Interviewer: What surface does the binder cover on this target, the DUF4248 domain-containing protein from Bacteroides?

Designer: A patch of helices and loops, including the target's C-terminal tail, where aromatic and aliphatic side chains lie among charged ones. The binder is an antibody Fv, with a heavy chain, HC, and a light chain, LC. Every structure and outcome here is a computed prediction, not a laboratory measurement.

Interviewer: The target sequence is: MKGTDSTEEFRIRSYGKGELALMYFPGKTPKVAGKSFKKFVDEHPGLRDSLAKTGLKPLSRTYTPAQVRLIVEALGEP

The starting antibody is: VH: QVQLQESGPGLVKPSQTLSLTCSFSGFSFPFSLMSVGWIRQPSGKGLEWLAYIRGDEEKNYNPSLKSRLTISKDTSKNQVSLKITSVTAADTAVYFCARVKLYYFDYWGQGTLVTVSS VL: DIQMTQSTSSLSASVGDRVTITCRASQRISKNVAWYQQKPGKAVKLLIYYTSNLQSGVPSRFSGSGSGTDYTLTISSLQQEDFATYFCQQGDDYTSTFGQGTKLEIK

Predicted structure:
Amino acid sequence: MKGTDSTEEFRIRSYGKGELALMYFPGKTPKVAGKSFKKFVDEHPGLRDSLAKTGLKPLSRTYTPAQVRLIVEALGEP
Amino acid sequence: QVQLQESGPGLVKPSQTLSLTCSFSGFSFPFSLMSVGWIRQPSGKGLEWLAYIRGDEEKNYNPSLKSRLTISKDTSKNQVSLKITSVTAADTAVYFCARVKLYYFDYWGQGTLVTVSS
Amino acid sequence: DIQMTQSTSSLSASVGDRVTITCRASQRISKNVAWYQQKPGKAVKLLIYYTSNLQSGVPSRFSGSGSGTDYTLTISSLQQEDFATYFCQQGDDYTSTFGQGTKLEIK
């Protein structure tokens, strides 16, 4: 009965930035996952600007649910 | 339980428009937020990416085919559609839809054969 | 436009062998490289993304590596179910191109 089940379902909620990055790049260190994920966020057409409009601060440790929604709309769910 | 299912006409005459539909079921994540792509494979040949549409409705097309392609998404039906205008025999292929994550295709349909012939 | 070249179109090997499949980009690319397995009558299956990340449910005998223009898929101990066609794919600049495929056959 093991596999990707409801306990592994991705939900729109607040996530730590490192937490979300590790969901996209499992098995990496937090630093490597964070760097890899930041590349996709920063280089996606329009996503960086959309996140800025929500008030995302450069030093924030978390994404709000609204920011998570924008991310998954652009990049797909982890 | 999760399924992507391609649906197409099977046979299309040259110069007509080819219409394909990808239907989604069994996903717990909202379809409105999903990104979906189309890839085709001529018999005995490699894979050719055609287009994808993101959850934010950003559309990306293979540049060599862009003038002939239209991708669209119908959230109310959990469907993504692809149209290819002015088809020729070169458009004969198996057509796949697939879910897109980041830049890659993590879950594929079984494909549907489309033959372009008089 | 970035081309991906798999120089070997067909490769013969035996169960238990270590197999390496190579993909070369026409220019330097980021690590946005994925590898796929295709078997007749089955859906195409993602194996590896971002050069070296193993997709969930894929056996650990599969691994990927590379940088710049040169990328590889390695199967450390070939199993009967691994005989298939393998494609690399790059996704830089929100476009996508696939290699021509490498068919792995029973020796």

Numbering runs sequentially along each chain, without an antibody scheme. What happens with LC Asn32 to Phe, in CDR-L1?

Designer: The mutant is predicted to bind worse, so the starting design stays. LC Asn32 rests against target Phe40, and the ring reaches target Lys39 and Glu43 as well. However, HC Ser28 loses its hydrogen bond to target Glu9, and HC Phe29 leaves target Ile12. Added bulk here may shift the fit elsewhere.

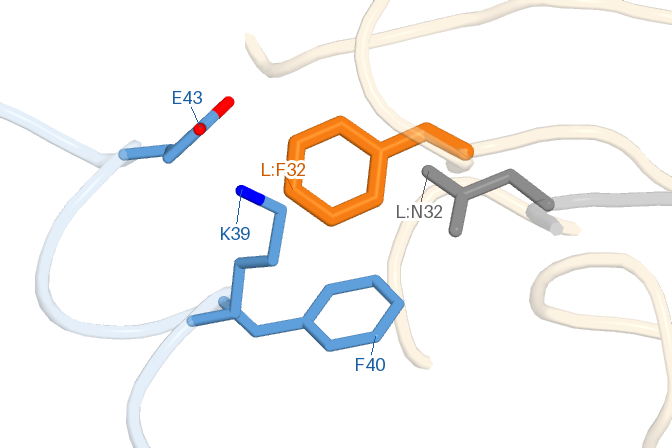
LC Asn32 to Phe, with the old side chain gray, the new one orange, and target Lys39, Phe40 and Glu43 blue. Dashes in these pictures mark polar contacts in a single prediction; some don't hold up in repeat predictions, and the text doesn't count them.

Interviewer: What about HC Arg54 to Asn, in CDR-H2?

Designer: That is predicted to weaken binding and is dropped. The arginine lies against target His44 and hydrogen bonds to the backbone of target Ala74. Asparagine only grazes that area, probably because it is too short.

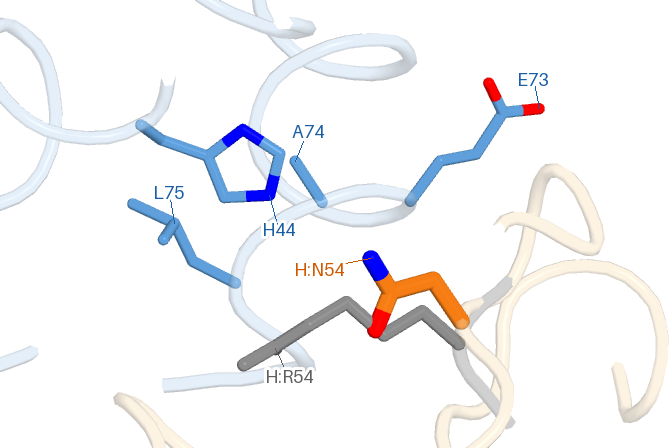
HC Arg54 to Asn, with target His44, Glu73, Ala74 and Leu75.

Interviewer: And HC Tyr104 to Phe, in CDR-H3?

Designer: This mutant is predicted to bind better and becomes the best design so far. The tyrosine has no consistent target contact, and phenylalanine just brushes target Phe40. Meanwhile, LC Asp93 gains contact with target His44 and Pro45, while LC Asn32 leaves target Phe40 and LC Tyr94 leaves target His44. Removing the hydroxyl may let the loops settle differently, but the contacts offer no clear explanation.

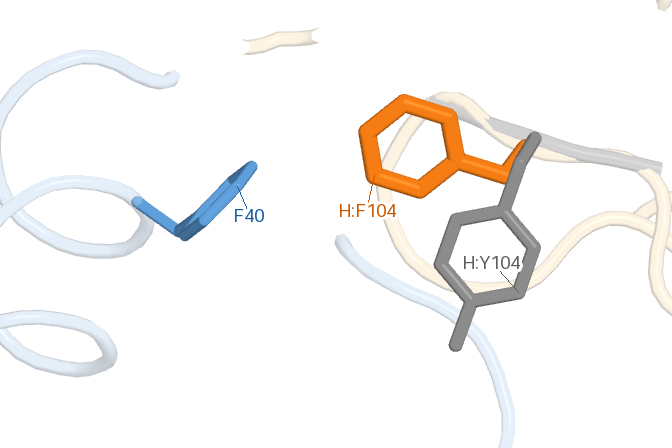
HC Tyr104 to Phe, with target Phe40.

Interviewer: With HC Phe104 carried forward, how does HC Met34 to Ile fare?

Designer: It is predicted to be neutral, and methionine stays. This CDR-H1 residue only skims target Glu77, and isoleucine makes no stable contact, so there seems little to lose.

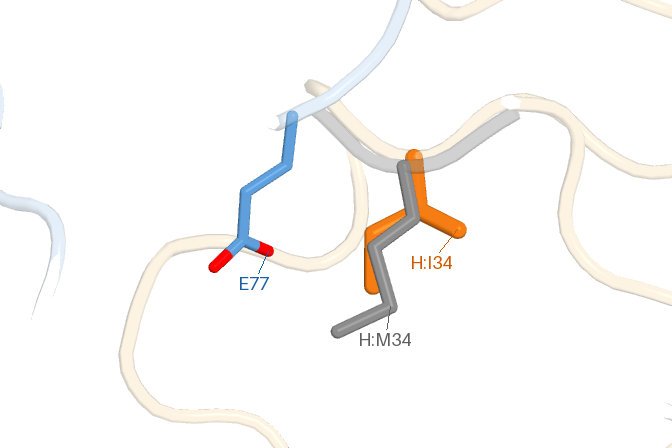
HC Met34 to Ile, with target Glu77.

Interviewer: What does HC Phe29 to Leu do in the same loop?

Designer: It is predicted to be highly damaging and is not kept. The ring nestles among target Phe10, Ile12, Val72 and Glu77, whereas the mutant cannot be placed reliably on the target. The smaller leucine may fill this largely nonpolar site too poorly for the present design to compensate.

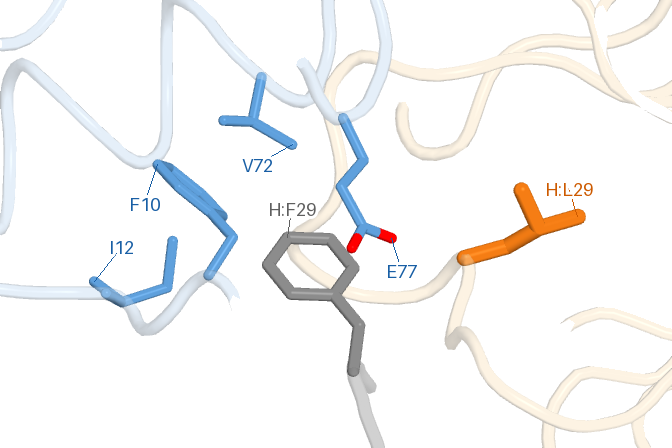
HC Phe29 to Leu, overlaid on the earlier pose, with target Phe10, Ile12, Val72 and Glu77.

Interviewer: And next door, HC Ser28 to Lys?

Designer: The swap is predicted to be tolerated, with no gain, so serine stays. Serine touches target Glu9 and hydrogen bonds to it. Lysine keeps the touch but loses the bond and forms no salt bridge. Opposite charges do not necessarily pair just because they are near each other.

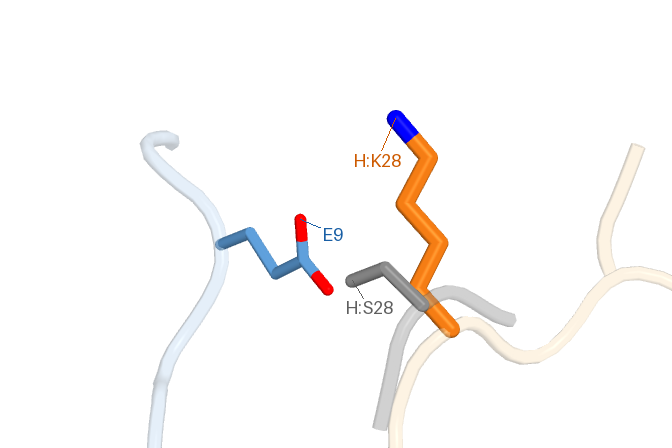
HC Ser28 to Lys, with target Glu9.

Interviewer: What about HC Leu33 to Phe, HC Gly55 to Phe and HC Arg99 to Lys together?

Designer: The mutant is predicted to bind far worse and is set aside. Beforehand, HC Leu33 sits against target Ile12, Arg69 and Glu73, HC Gly55 shares a backbone hydrogen bond with target Glu73, and HC Arg99 forms a salt bridge with target Glu77. Afterward, no dependable arrangement emerges. The rings may crowd the target helix, or lysine may fall short of its partner, but the effects cannot be separated.

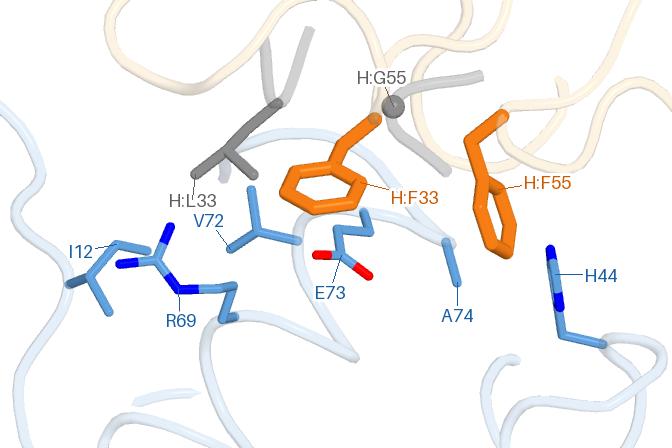
HC Leu33 to Phe and HC Gly55 to Phe, with target Ile12, His44, Arg69, Val72, Glu73 and Ala74.

Interviewer: How about combining HC Leu33 to Asn, HC Arg54 to Ile and HC Leu102 to Tyr?

Designer: That is predicted to be strongly deleterious, and none is kept. Asparagine puts a polar group where leucine meets target Ile12, and isoleucine cannot supply the arginine's hydrogen bond to target Ala74. Tyrosine enlarges HC Leu102, which fits among target Tyr24, Phe25, Phe40 and Leu75. The mutant's position on the target is uncertain, and any of these swaps could contribute.

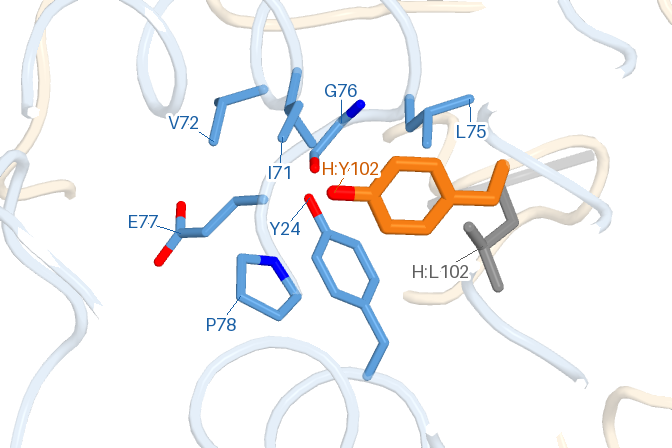
HC Leu102 to Tyr, overlaid on the earlier pose, with target Tyr24, Ile71, Val72, Leu75, Gly76, Glu77 and Pro78.

Interviewer: What comes of HC Gly55 to Ala, in CDR-H2?

Designer: It is predicted to be neutral, so glycine remains. The backbone hydrogen bond to target Glu73 gives way to packing against that residue, perhaps a roughly even trade.

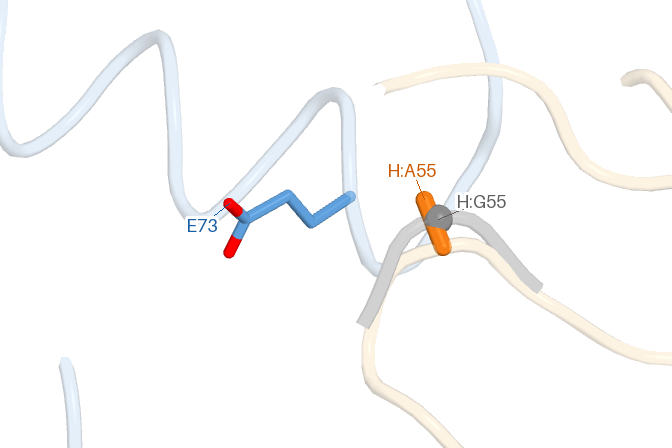
HC Gly55 to Ala, with target Glu73.

Interviewer: And HC Leu102 to Tyr by itself?

Designer: Alone it is predicted to weaken binding greatly, and leucine stays. Besides filling the hydrophobic cluster around target Phe25 and Phe40, this CDR-H3 leucine hydrogen bonds to target Leu75, backbone to backbone. With tyrosine, there is no trustworthy model of the complex. The site probably cannot accommodate a larger, rigid ring with a polar tip.

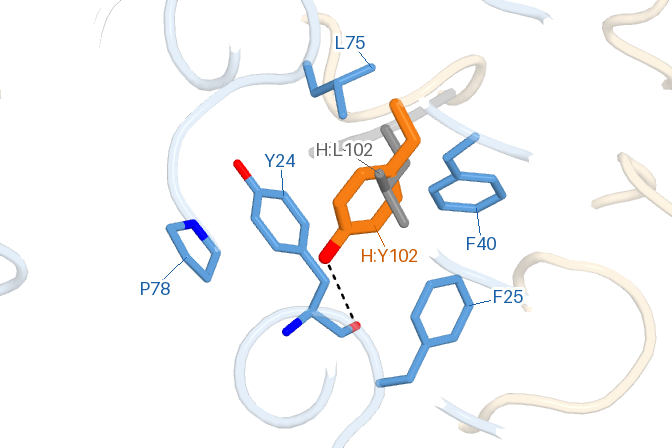
HC Leu102 to Tyr, with target Tyr24, Phe25, Phe40, Leu75 and Pro78.

Interviewer: What about the framework swap LC Tyr49 to Phe?

Designer: It is predicted to be tolerated, without improvement, and is not adopted. The ring still leans on target Phe25, but the hydrogen bond to the backbone of target Tyr24 disappears, and LC Tyr94 loses contact with target Pro45. The hydroxyl appears dispensable.

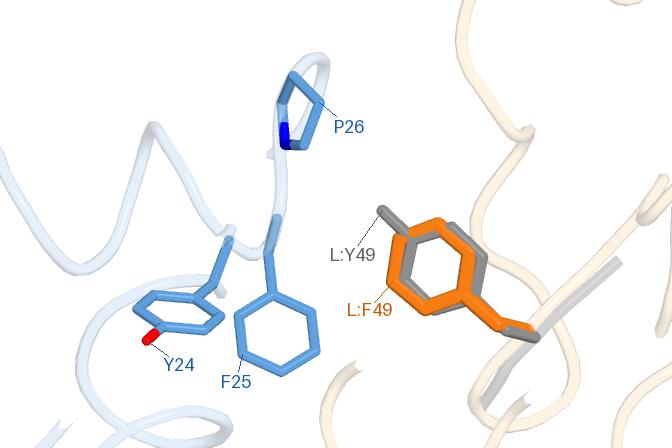
LC Tyr49 to Phe, with target Tyr24, Phe25 and Pro26.

Interviewer: How does HC Arg54 to Gly fare?

Designer: The mutant is predicted to bind worse, so arginine stays. Glycine gives up target His44 and Ala74 and hardly reaches target Glu73. LC Asp93 also leaves target His44 and Pro45. LC Asn32 regains target Phe40, and LC Tyr94 hydrogen bonds to the backbone of target Glu43, but apparently without making up the loss. As with asparagine, the missing reach seems to matter.

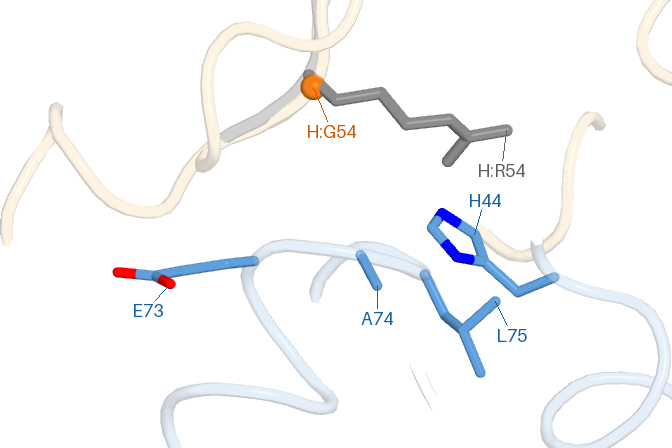
HC Arg54 to Gly, with target His44, Glu73, Ala74 and Leu75.

Interviewer: And HC Arg54 to Ile with HC Asp56 to Lys and HC Lys101 to Gly?

Designer: Together they are predicted to be severely damaging, and all are discarded. They replace the arginine that bonds to target Ala74, the aspartate against target Glu73 and the lysine against target Pro78. No reliable binding geometry remains. Losing arginine plausibly contributes, given the single swaps there, but each swap's share is unknown.

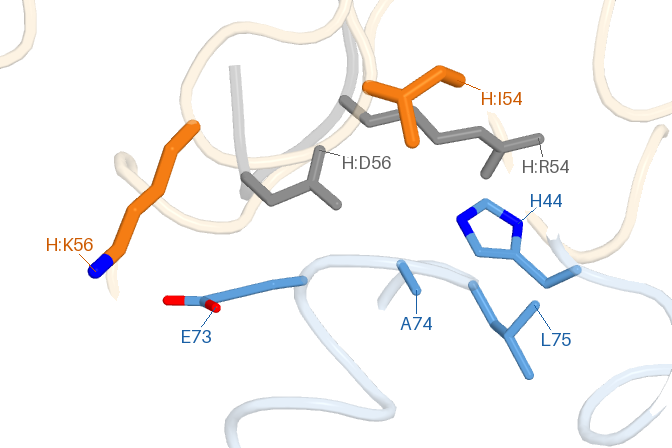
HC Arg54 to Ile and HC Asp56 to Lys, overlaid on the earlier pose, with target His44, Glu73, Ala74 and Leu75.

Interviewer: What happens with HC Ser35 to His, HC Arg54 to His and LC Tyr50 to Met?

Designer: This mutant is predicted to bind much worse and is not carried forward. HC Ser35 only grazes target Glu73 and Gly76, while its replacement hydrogen bonds to the backbone of target Ala74. HC His54 loses the arginine's bond to that backbone and most of its contact with target His44. LC Met50 keeps target Phe25, Lys39 and Phe40 but loses Ser36. HC Asp56 also comes close to the like charge of target Glu73. These costs may outweigh the new bond, though no single swap can be blamed.

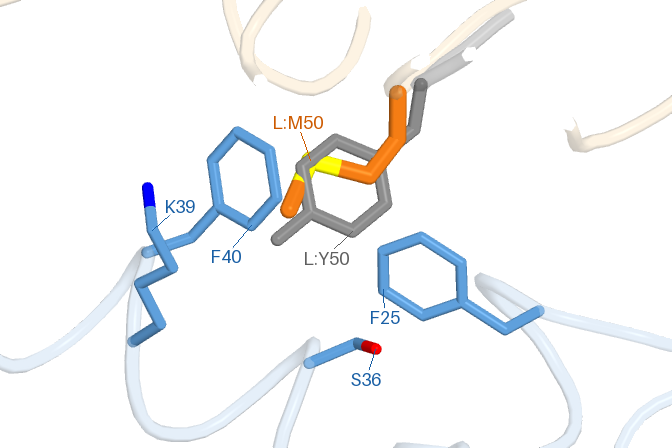
LC Tyr50 to Met, with target Phe25, Ser36, Lys39 and Phe40.

Interviewer: What about HC Asp56 to Ser, in CDR-H2?

Designer: It is predicted to strengthen binding and joins HC Phe104 in the best design so far. Both residues lie against target Glu73 and share a backbone hydrogen bond with it. Serine may help by preserving that fit while removing a negative charge beside the glutamate. Elsewhere, LC Asn32 regains target Phe40 and LC Asp93 leaves target His44.

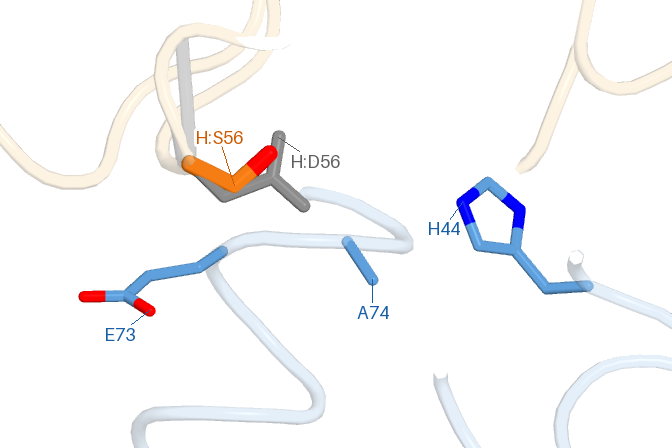
HC Asp56 to Ser, with target His44, Glu73 and Ala74.

Interviewer: And HC Phe29 to Leu with LC Ser30 to Asp and LC Ser52 to Asp?

Designer: The combination is predicted to be advantageous and becomes the best design so far. HC Leu29 keeps target Phe10, Ile12 and Glu77, trading Val72 for Arg11. In CDR-L1, LC Asp30 turns a hydrogen bond with target Lys39 into a salt bridge, although it lies near the like charge of target Glu43. In CDR-L2, LC Asp52 keeps its backbone hydrogen bond to target Lys28 but loses the side-chain one. LC Asn32 leaves target Phe40 again.

The same leucine swap alone is predicted to be highly damaging in the earlier design. The salt bridge, or HC Ser56, may now compensate, but no mutant isolates the cause.

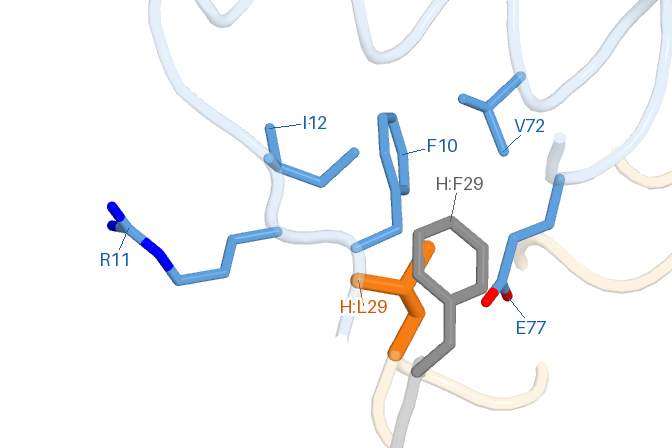
HC Phe29 to Leu, with target Phe10, Arg11, Ile12, Val72 and Glu77.

Interviewer: How does HC Ser56 to Asp fare in that design?

Designer: It is predicted to be strongly deleterious, so serine stays. Serine sits against target Glu73 with its backbone bond in place, while the aspartate mutant has no convincing placement. That fits the idea of charge repulsion, although the contacts do not explain why earlier designs accommodate aspartate more readily.

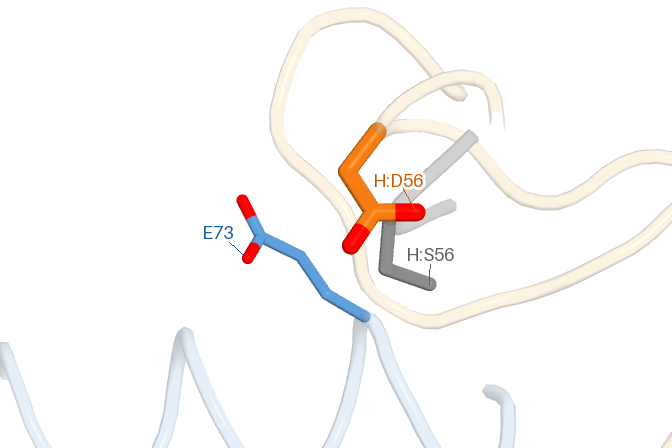
HC Ser56 to Asp, overlaid on the earlier pose, with target Glu73.

Interviewer: Which design is best overall?

Designer: The one carrying HC Phe29 to Leu, HC Asp56 to Ser, HC Tyr104 to Phe, LC Ser30 to Asp and LC Ser52 to Asp. It is predicted to bind far better than the start, with a confidently modelled interface.

Its sequence is: VH: QVQLQESGPGLVKPSQTLSLTCSFSGFSLPFSLMSVGWIRQPSGKGLEWLAYIRGSEEKNYNPSLKSRLTISKDTSKNQVSLKITSVTAADTAVYFCARVKLYFFDYWGQGTLVTVSS VL: DIQMTQSTSSLSASVGDRVTITCRASQRIDKNVAWYQQKPGKAVKLLIYYTDNLQSGVPSRFSGSGSGTDYTLTISSLQQEDFATYFCQQGDDYTSTFGQGTKLEIK

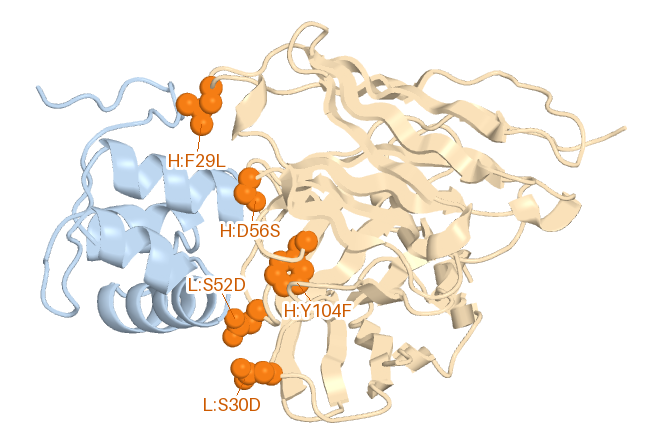
The final complex, with the target pale blue, the binder pale orange and side chains that differ from the start as orange spheres.

Interviewer: What does this target want from a binder?

Designer: The predictions favor a closely fitted hydrophobic center. Leucine at HC 102 sits among target Tyr24, Phe25, Phe40 and Leu75, flanked by the rings of HC Tyr103, LC Tyr49 and LC Tyr50, with phenylalanine preferred at HC 104. HC Leu33 and a nonpolar residue at HC 29 cover target Ile12, though leucine at HC 29 is favored only alongside other swaps.

Around that center, they favor arginine at HC 54, reaching target His44 and the Ala74 backbone, and small, uncharged residues at HC 55 and 56 beside target Glu73. The preferred design also pairs HC Arg99 with target Glu77 and LC Asp30 with target Lys39, though neither salt bridge is tested alone. The predictions argue against tyrosine at HC 102, phenylalanine at LC 32, a shorter side chain at HC 54, and aspartate at HC 56.